Side-chain replacements in a minibinder against a Caenorhabditis briggsae T20D4.11-like protein

The starting design was a 65-residue minibinder that laid two helices across its target, the T20D4.11-like domain-containing protein from Caenorhabditis briggsae. Nothing was measured experimentally; all structures and binding effects are computational predictions.

Target sequence: MRKINTTCTDFLKCATKFKCGRTRKDVEEINKAVTLCDFHAFHLSPGWLDCVEKLDTTCVREWDPFPDLEGTEEENTVKQKEACRNFFGKDNCMEKEMLDMCSLDLWEDIRKHYLATNKVIKACDFD

Starting binder sequence: MFTREEIKLFILEINVDLIIEMKDKNPLLYRQGRVLFKRVAKQYKDEGNHELAKKAEKLYKKLKK

In silico complex, binder last:
């Protein structure tokens, strides 16, 4: 097998082609890669970079929807549950700040990326 | 044609490379990306894929530099 270019940009160009003729489980792994690539690309976008500089520093610094889980299983469950209650920051500060300082379109973009990434790692159950 | 294992390794490799590239440019993504990498690596370990888990540990050391 010839090694594929490791950058997300090159992978995304080929992702649809890679899905053709694949099993459901293979397509799932490809879609995880697409989701994570899109997540990273959004954070590099000029729109996001301009926006994030305008947001309240405490809100952004404390926004931790996927916290580091290095405790016991019990401690980790509690920590992730709290993060799920504040998935977009304390008192929904990320939505409030982005709508006030940036735009609805950027807020909808980040919301979609974080909810999709949540499904990949199965951190929060948002029925 | 890539195997499922090759796709899983690719996911780990591209995430490490992107996170390293962002360390000074996007501290928020660096912080959150490190955790996402660990969560994906744990999923592979929980699946019983110990070879991929070993490769993930090697890749993770690059993130600490």

The binder's N-terminal loop rested Phe2 against target Phe18. Its first helix paired Arg4 with target Asp26 and set Ile7, Ile11 and Leu18 along the target helix bearing Ile30, Ala33 and His40. Its second helix placed Leu36 among hydrophobic side chains and turned Arg31, Lys38 and Arg39 toward an acidic target loop running from Trp63 to Glu70.

The first candidate combined N15K and N26S, and in terms of predicted binding it was a step backward from the starting design. Binder Asn15 had hydrogen-bonded to target His40, and binder Asn26 to the backbone of target His43. The lysine lay against target Leu36 instead, and the serine made no lasting contact. Either lost bond could have mattered, and the starting design remained the current lead.

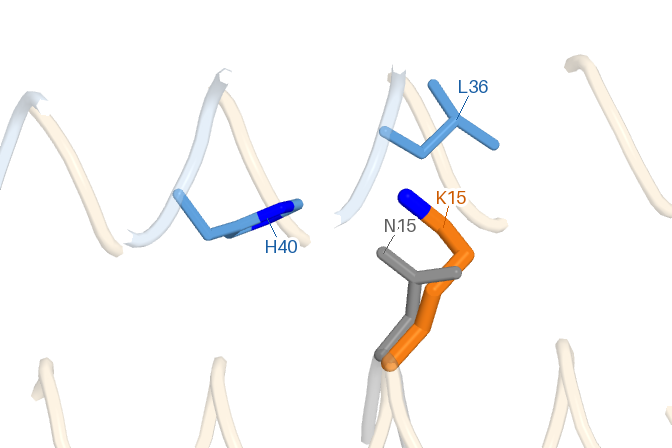
N15K beside target Leu36 and His40, with the old side chain in gray, the new one in orange and target residues in blue. In every panel, a dashed line is a polar contact in that particular model; a bond that most other predictions lack is treated as absent in the text.

Scoring T3V with R39K suggested poorer binding to the target. Binder position 3 had little contact either way. Binder Arg39 had hydrogen-bonded to target Gln80 and the Pro67 backbone, whereas lysine kept only the packing against target Ile121. Its shorter reach may have been responsible, although the replacements were not separated.

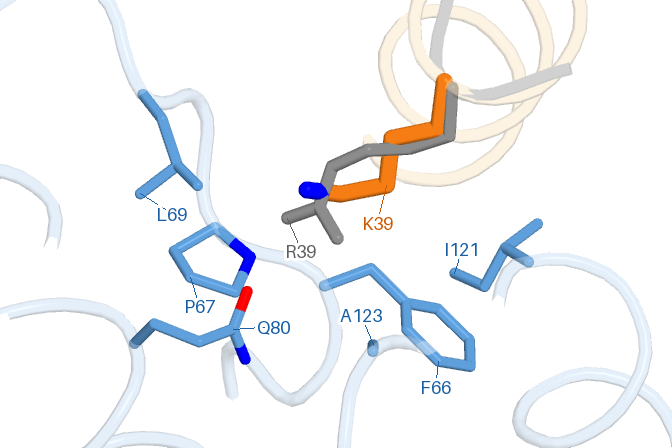
R39K with target Pro67, Leu69, Gln80 and Ile121.

The binder with K8P and I19W was predicted to bind far less avidly than the current lead. Tryptophan made fuller contact with target His40 than isoleucine had, but proline gave up the lysine's contact with target Glu29. Proline also lacks the backbone NH that a helix uses for hydrogen bonding, so it may have strained the first helix.

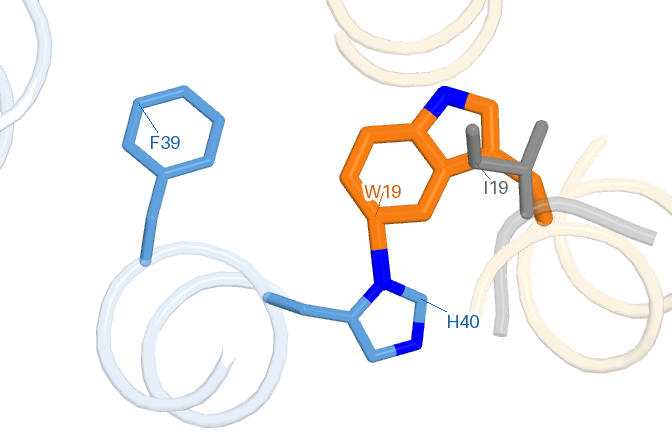
I19W near target Phe39 and His40.

In terms of computed binding, M1H was a large improvement over the current lead. The methionine had leaned on target Arg22, while histidine found no steady partner, so the local contacts did not explain the gain. Elsewhere, binder Lys8 gained a salt bridge to target Glu29, and binder Ile7 and Met22 reached target Phe18 and Leu49, respectively, though binder Arg4 and Ile7 gave up other contacts. M1H was carried forward.

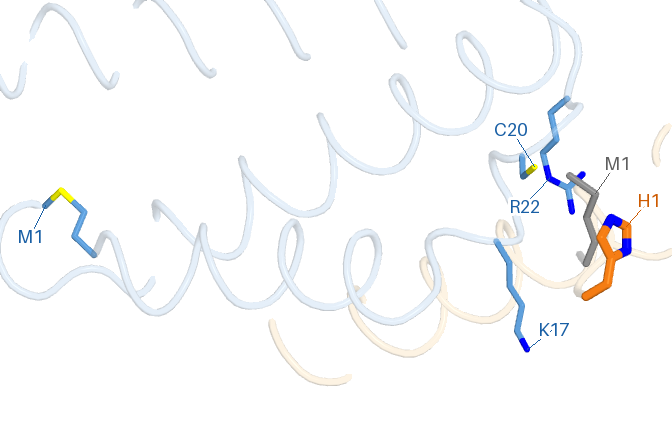
M1H with target Met1, Lys17, Cys20 and Arg22.

Scoring R39F suggested much poorer binding. Phenylalanine fitted among target Phe66, Leu69, Gln80, Ile121 and Ala123, but could not reproduce the arginine's hydrogen bonds to target Gln80 and the Pro67 backbone. Broader packing apparently did not make up for those polar links.

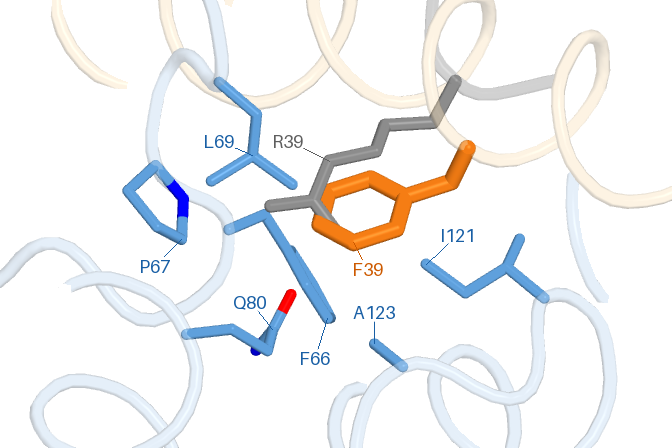
R39F among target Phe66, Pro67, Leu69, Gln80 and Ile121.

The candidate with I11V and G33T was expected to bind less avidly than the current lead. Valine kept the isoleucine's contact with target Ala33 and added Cys37, while binder position 33 still only grazed target His40. The binder shifted, and its Leu18 came away from that histidine. Neither replacement could be singled out as the cause.

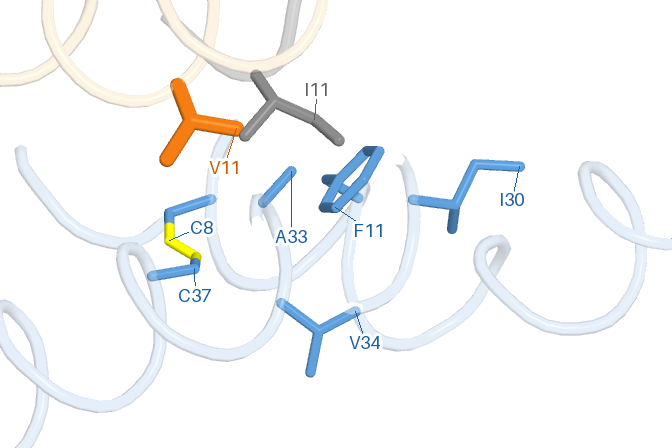
I11V near target Phe11, Ala33, Val34 and Cys37.

For modelled binding, I11Q with V40A was a large step backward. Glutamine still touched target Ala33 but brought a polar amide to a largely nonpolar patch, and alanine lost the valine's contact with target Leu36. The salt bridge from binder Lys8 to target Glu29 also disappeared. Poorer hydrophobic packing at either site was a plausible cause.

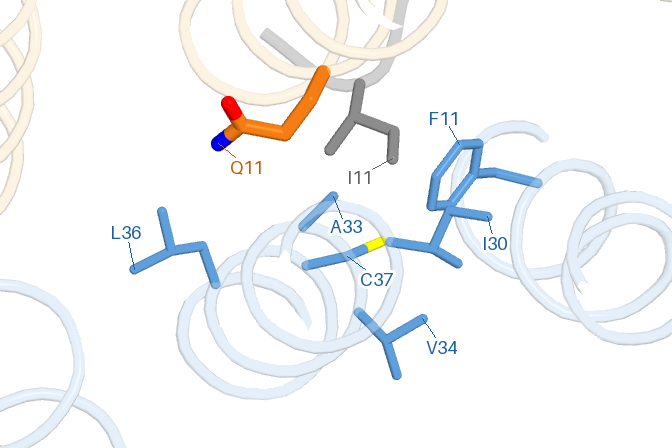
I11Q with target Phe11, Ile30, Ala33 and Cys37.

Scoring I20L with E21G suggested better binding to the target. Binder position 20 had no stable target contact before or after, and glycine only brushed target Leu44, where the glutamate had packed. Binder Ile11 gained contact with target Cys37, but the contacts offered no clear explanation. Both replacements joined M1H in the current lead.

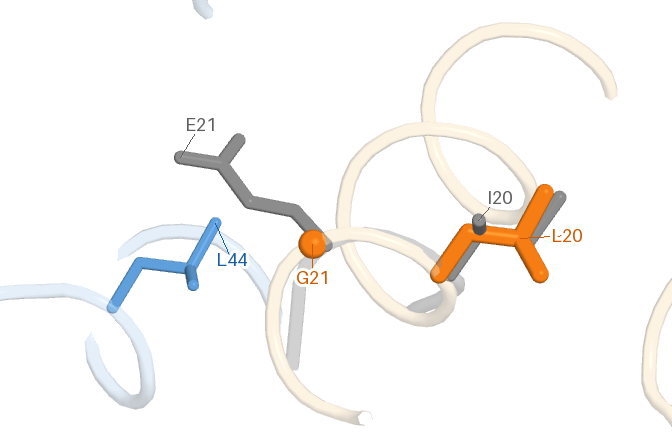
E21G and I20L with target Leu44.

With L28N and Q32I, the binder was predicted to hold the target far less avidly. Binder Leu28 had rested on target Val60 and Arg61, which asparagine did not engage. Binder Gln32 had hydrogen-bonded to target Tyr114 and the Trp63 backbone, whereas isoleucine simply lay against target Phe39. Swapping polar and nonpolar character may have mismatched both sites.

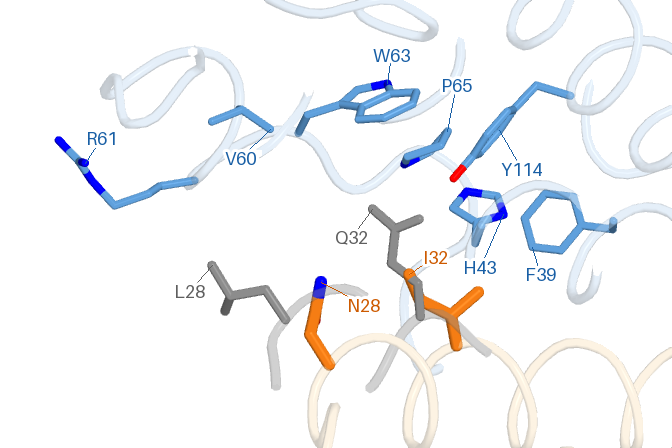
Q32I and L28N with target Phe39, Val60, Arg61, Trp63 and Tyr114.

In terms of predicted binding, V35M was a step backward from the current lead. Methionine kept the valine's contact with target Asp68 and extended to Phe66. On the other helix, however, binder Lys8 lost its salt bridge and binder Ile11 left target Cys37. The longer side chain may have altered how the helices sat.

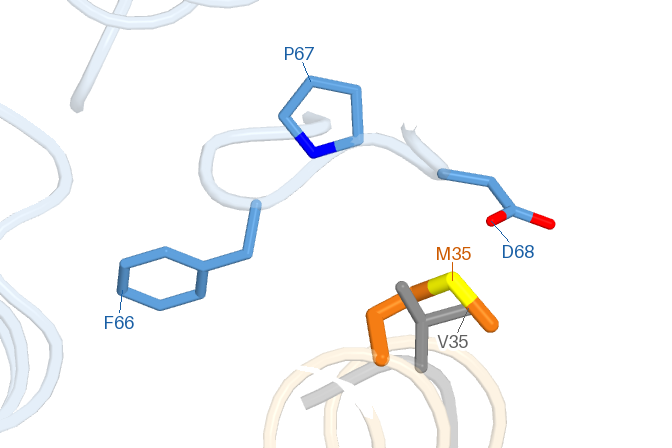
V35M beside target Phe66, Pro67 and Asp68.

Scoring F2P with L18F suggested much poorer binding. Proline preserved the contact with target Phe18 and the backbone hydrogen bond to target Arg22. Binder Leu18 had fitted against target His40, Ala41 and Leu44; the new ring met His40 and His43 instead, and the pose moved. This hinted that the ring was too bulky for the site.

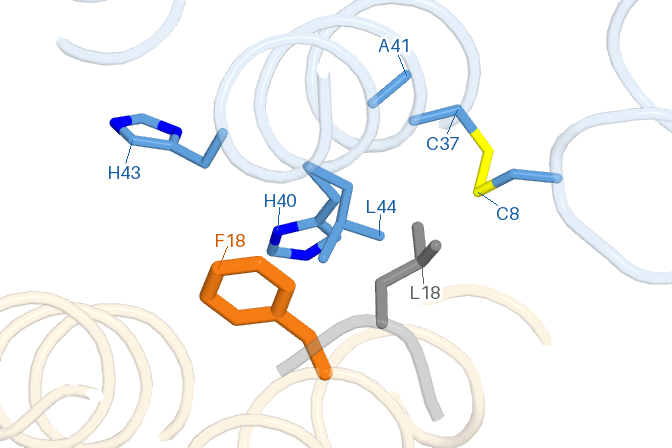
L18F with target His40, Ala41, His43 and Leu44.

R39F, tried again on the lead that now included I20L and E21G, was expected to make the binder far less avid. No reliable pose emerged, so the new contacts could not be read. Loss of the arginine's hydrogen bonds remained a reasonable inference.

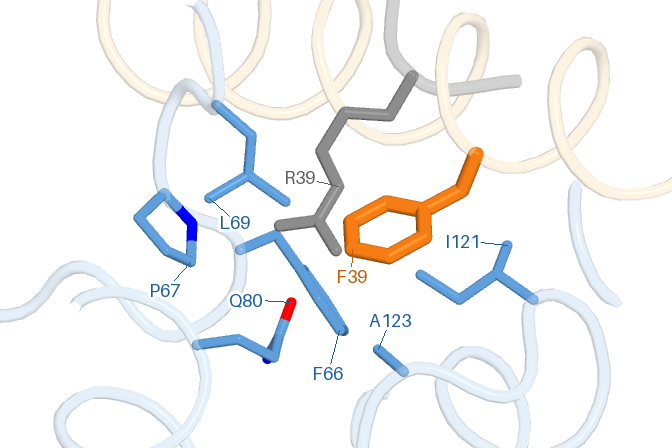
R39F with target Phe66, Pro67, Leu69 and Gln80.

In computed binding, F2P alone was neither a gain nor a loss. Like phenylalanine, proline touched target Phe18 and hydrogen-bonded through its backbone to target Arg22. This pointed to L18F as the likely source of the earlier pair's decline. The current lead was kept.

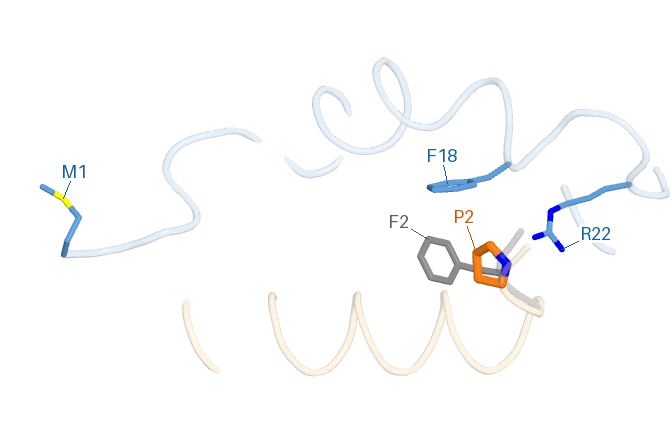
F2P near target Met1, Phe18 and Arg22.

Scoring F2L suggested essentially unchanged binding, and it was not adopted. Leucine also retained the contacts with target Phe18 and Arg22. An aromatic ring seemed unnecessary here, since a backbone hydrogen bond and modest nonpolar packing can come from several residues.

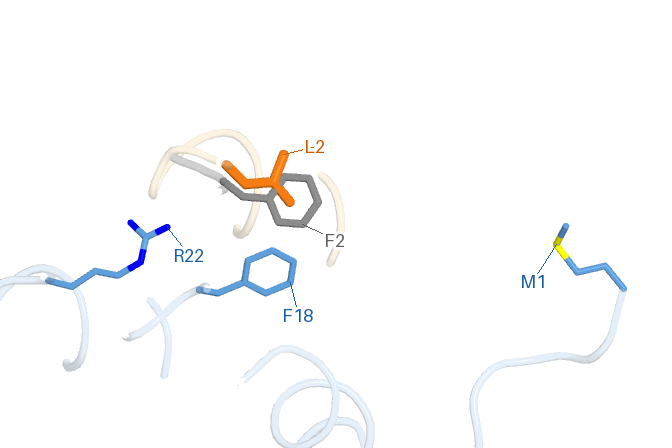
F2L near target Met1, Phe18 and Arg22.

The binder with both L18F and R39F was predicted to bind far less avidly than the current lead. Its position 18 lost target Ala41, its position 39 traded hydrogen bonds for packing against target Ile121 and Ala123, and the pose shifted. The result agreed with the earlier candidates carrying either ring.

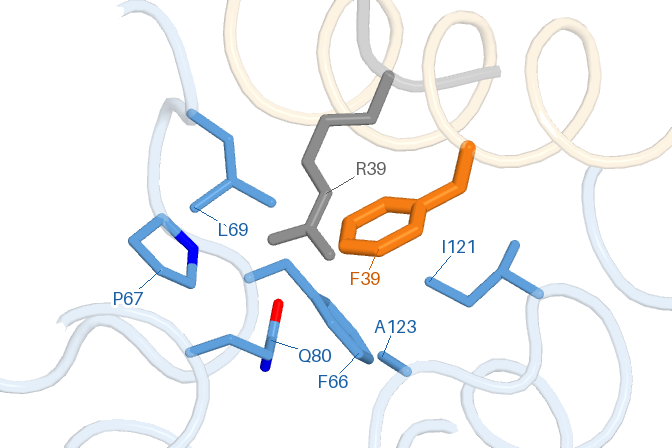
R39F with target Leu69, Gln80, Ile121 and Ala123.

For predicted binding, L29I with Q43G was a large step backward. Isoleucine kept the leucine's contacts with target His43 and Trp48, but glycine lost the glutamine's hydrogen bond to the backbone of target Val120. Binder Glu47 also came close to the like-charged target Glu29. The missing bond, that repulsion or glycine's tendency to loosen helices could each have contributed.

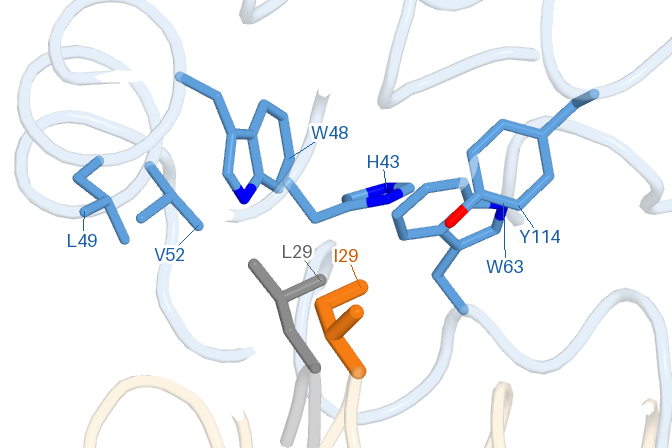
L29I with target His43, Trp48, Leu49 and Trp63.

Scoring I14S with N15T suggested much poorer binding. Binder Ile14 had packed against target Phe11 and Cys37, while serine only skimmed target Thr6 and Cys8. Threonine kept the asparagine's contact with target His40 but not Cys37. The small polar pair probably covered this hydrophobic surface too thinly.

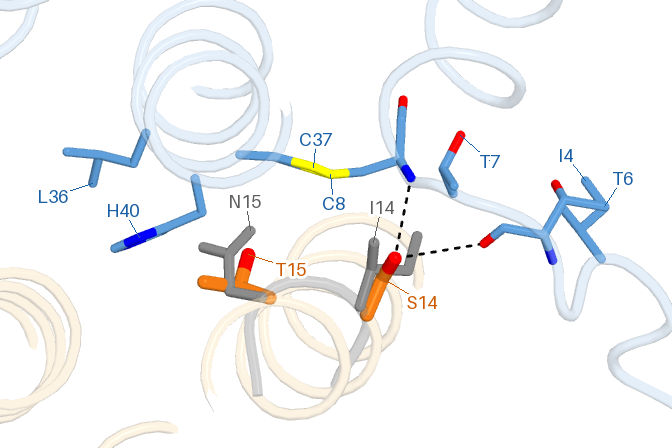
I14S and N15T with target Thr6, Cys8, Cys37 and His40.

The candidate with H1E and Q43Y was expected to bind far less avidly. Glutamate lost the histidine's faint contact with target Arg22. Tyrosine gave up the hydrogen bond to target Val120 and scarcely reached target Glu29 and Lys32, while binder Glu47 again approached target Glu29. The resemblance to Q43G implicated binder position 43, without isolating it.

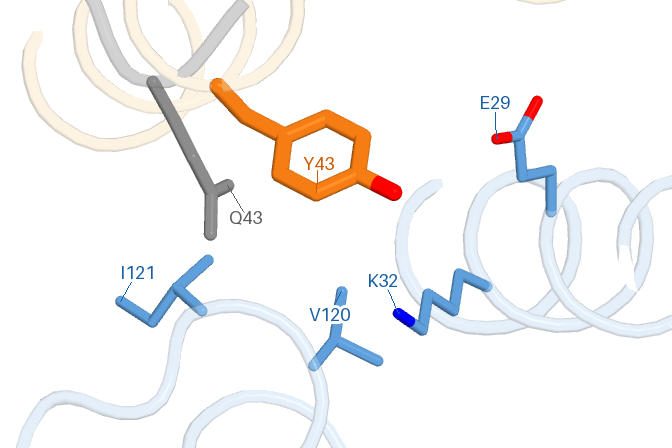
Q43Y with target Glu29, Lys32, Val120 and Ile121.

In terms of modelled binding, L18I was a large step backward from the current lead. Isoleucine kept target His40 and Leu44 but exchanged Ala41 for Cys8, and binder Ile14 and Lys25 lost target Cys37 and Leu44, respectively. Because isoleucine matches leucine in size but branches nearer the backbone, shape appeared to matter here, consistent with L18F.

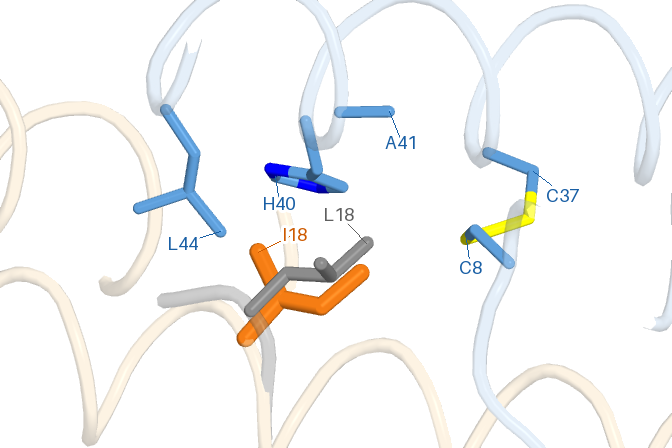
L18I with target Cys8, His40, Ala41 and Leu44.

The best design overall carried M1H, I20L and E21G. It was predicted to bind far better than the start, with a confidently modelled interface.

Final binder sequence: HFTREEIKLFILEINVDLILGMKDKNPLLYRQGRVLFKRVAKQYKDEGNHELAKKAEKLYKKLKK

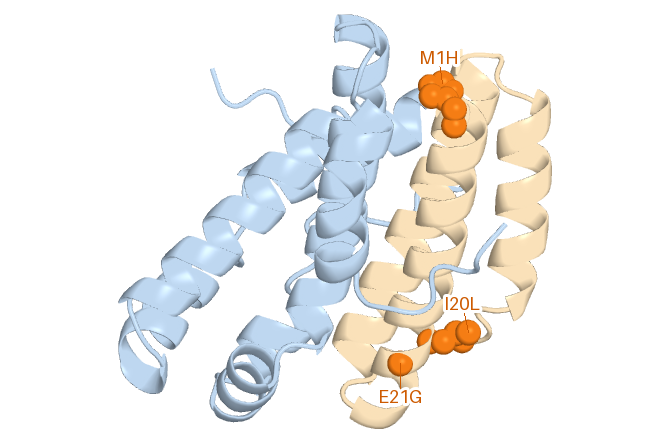
The final complex, with the target in pale blue, the binder in pale orange and side chains that differ from the start as orange spheres.

On the binder's first helix, the predictions favored a closely fitted aliphatic face, with Ile11 and Ile14 over target Phe11 and Cys37, and binder Leu18 against target His40, Ala41 and Leu44. Beside it, binder Arg4 and Lys8 supplied positive charge to target Asp26 and Glu29. Binder position 2 accepted phenylalanine, leucine or proline. The gains came from histidine at position 1 and the Leu20 and Gly21 pair, all with little direct target contact.

On the second helix, the predictions favored long polar side chains able to hydrogen-bond to the target's backbone: binder Arg39 to target Pro67 most clearly, and, on the evidence of paired replacements, binder Gln32 and Gln43 to target Trp63 and Val120. Binder Leu28, Leu29, Val35, Leu36 and Val40 provided packing, while Arg31 and Lys38, never varied, complemented the target's acidic loop. The predictions argued against trading those hydrogen bonds for hydrophobic bulk, reshaping binder Leu18 or lengthening binder Val35, and, less certainly, against making the nonpolar face polar or putting proline in the first helix.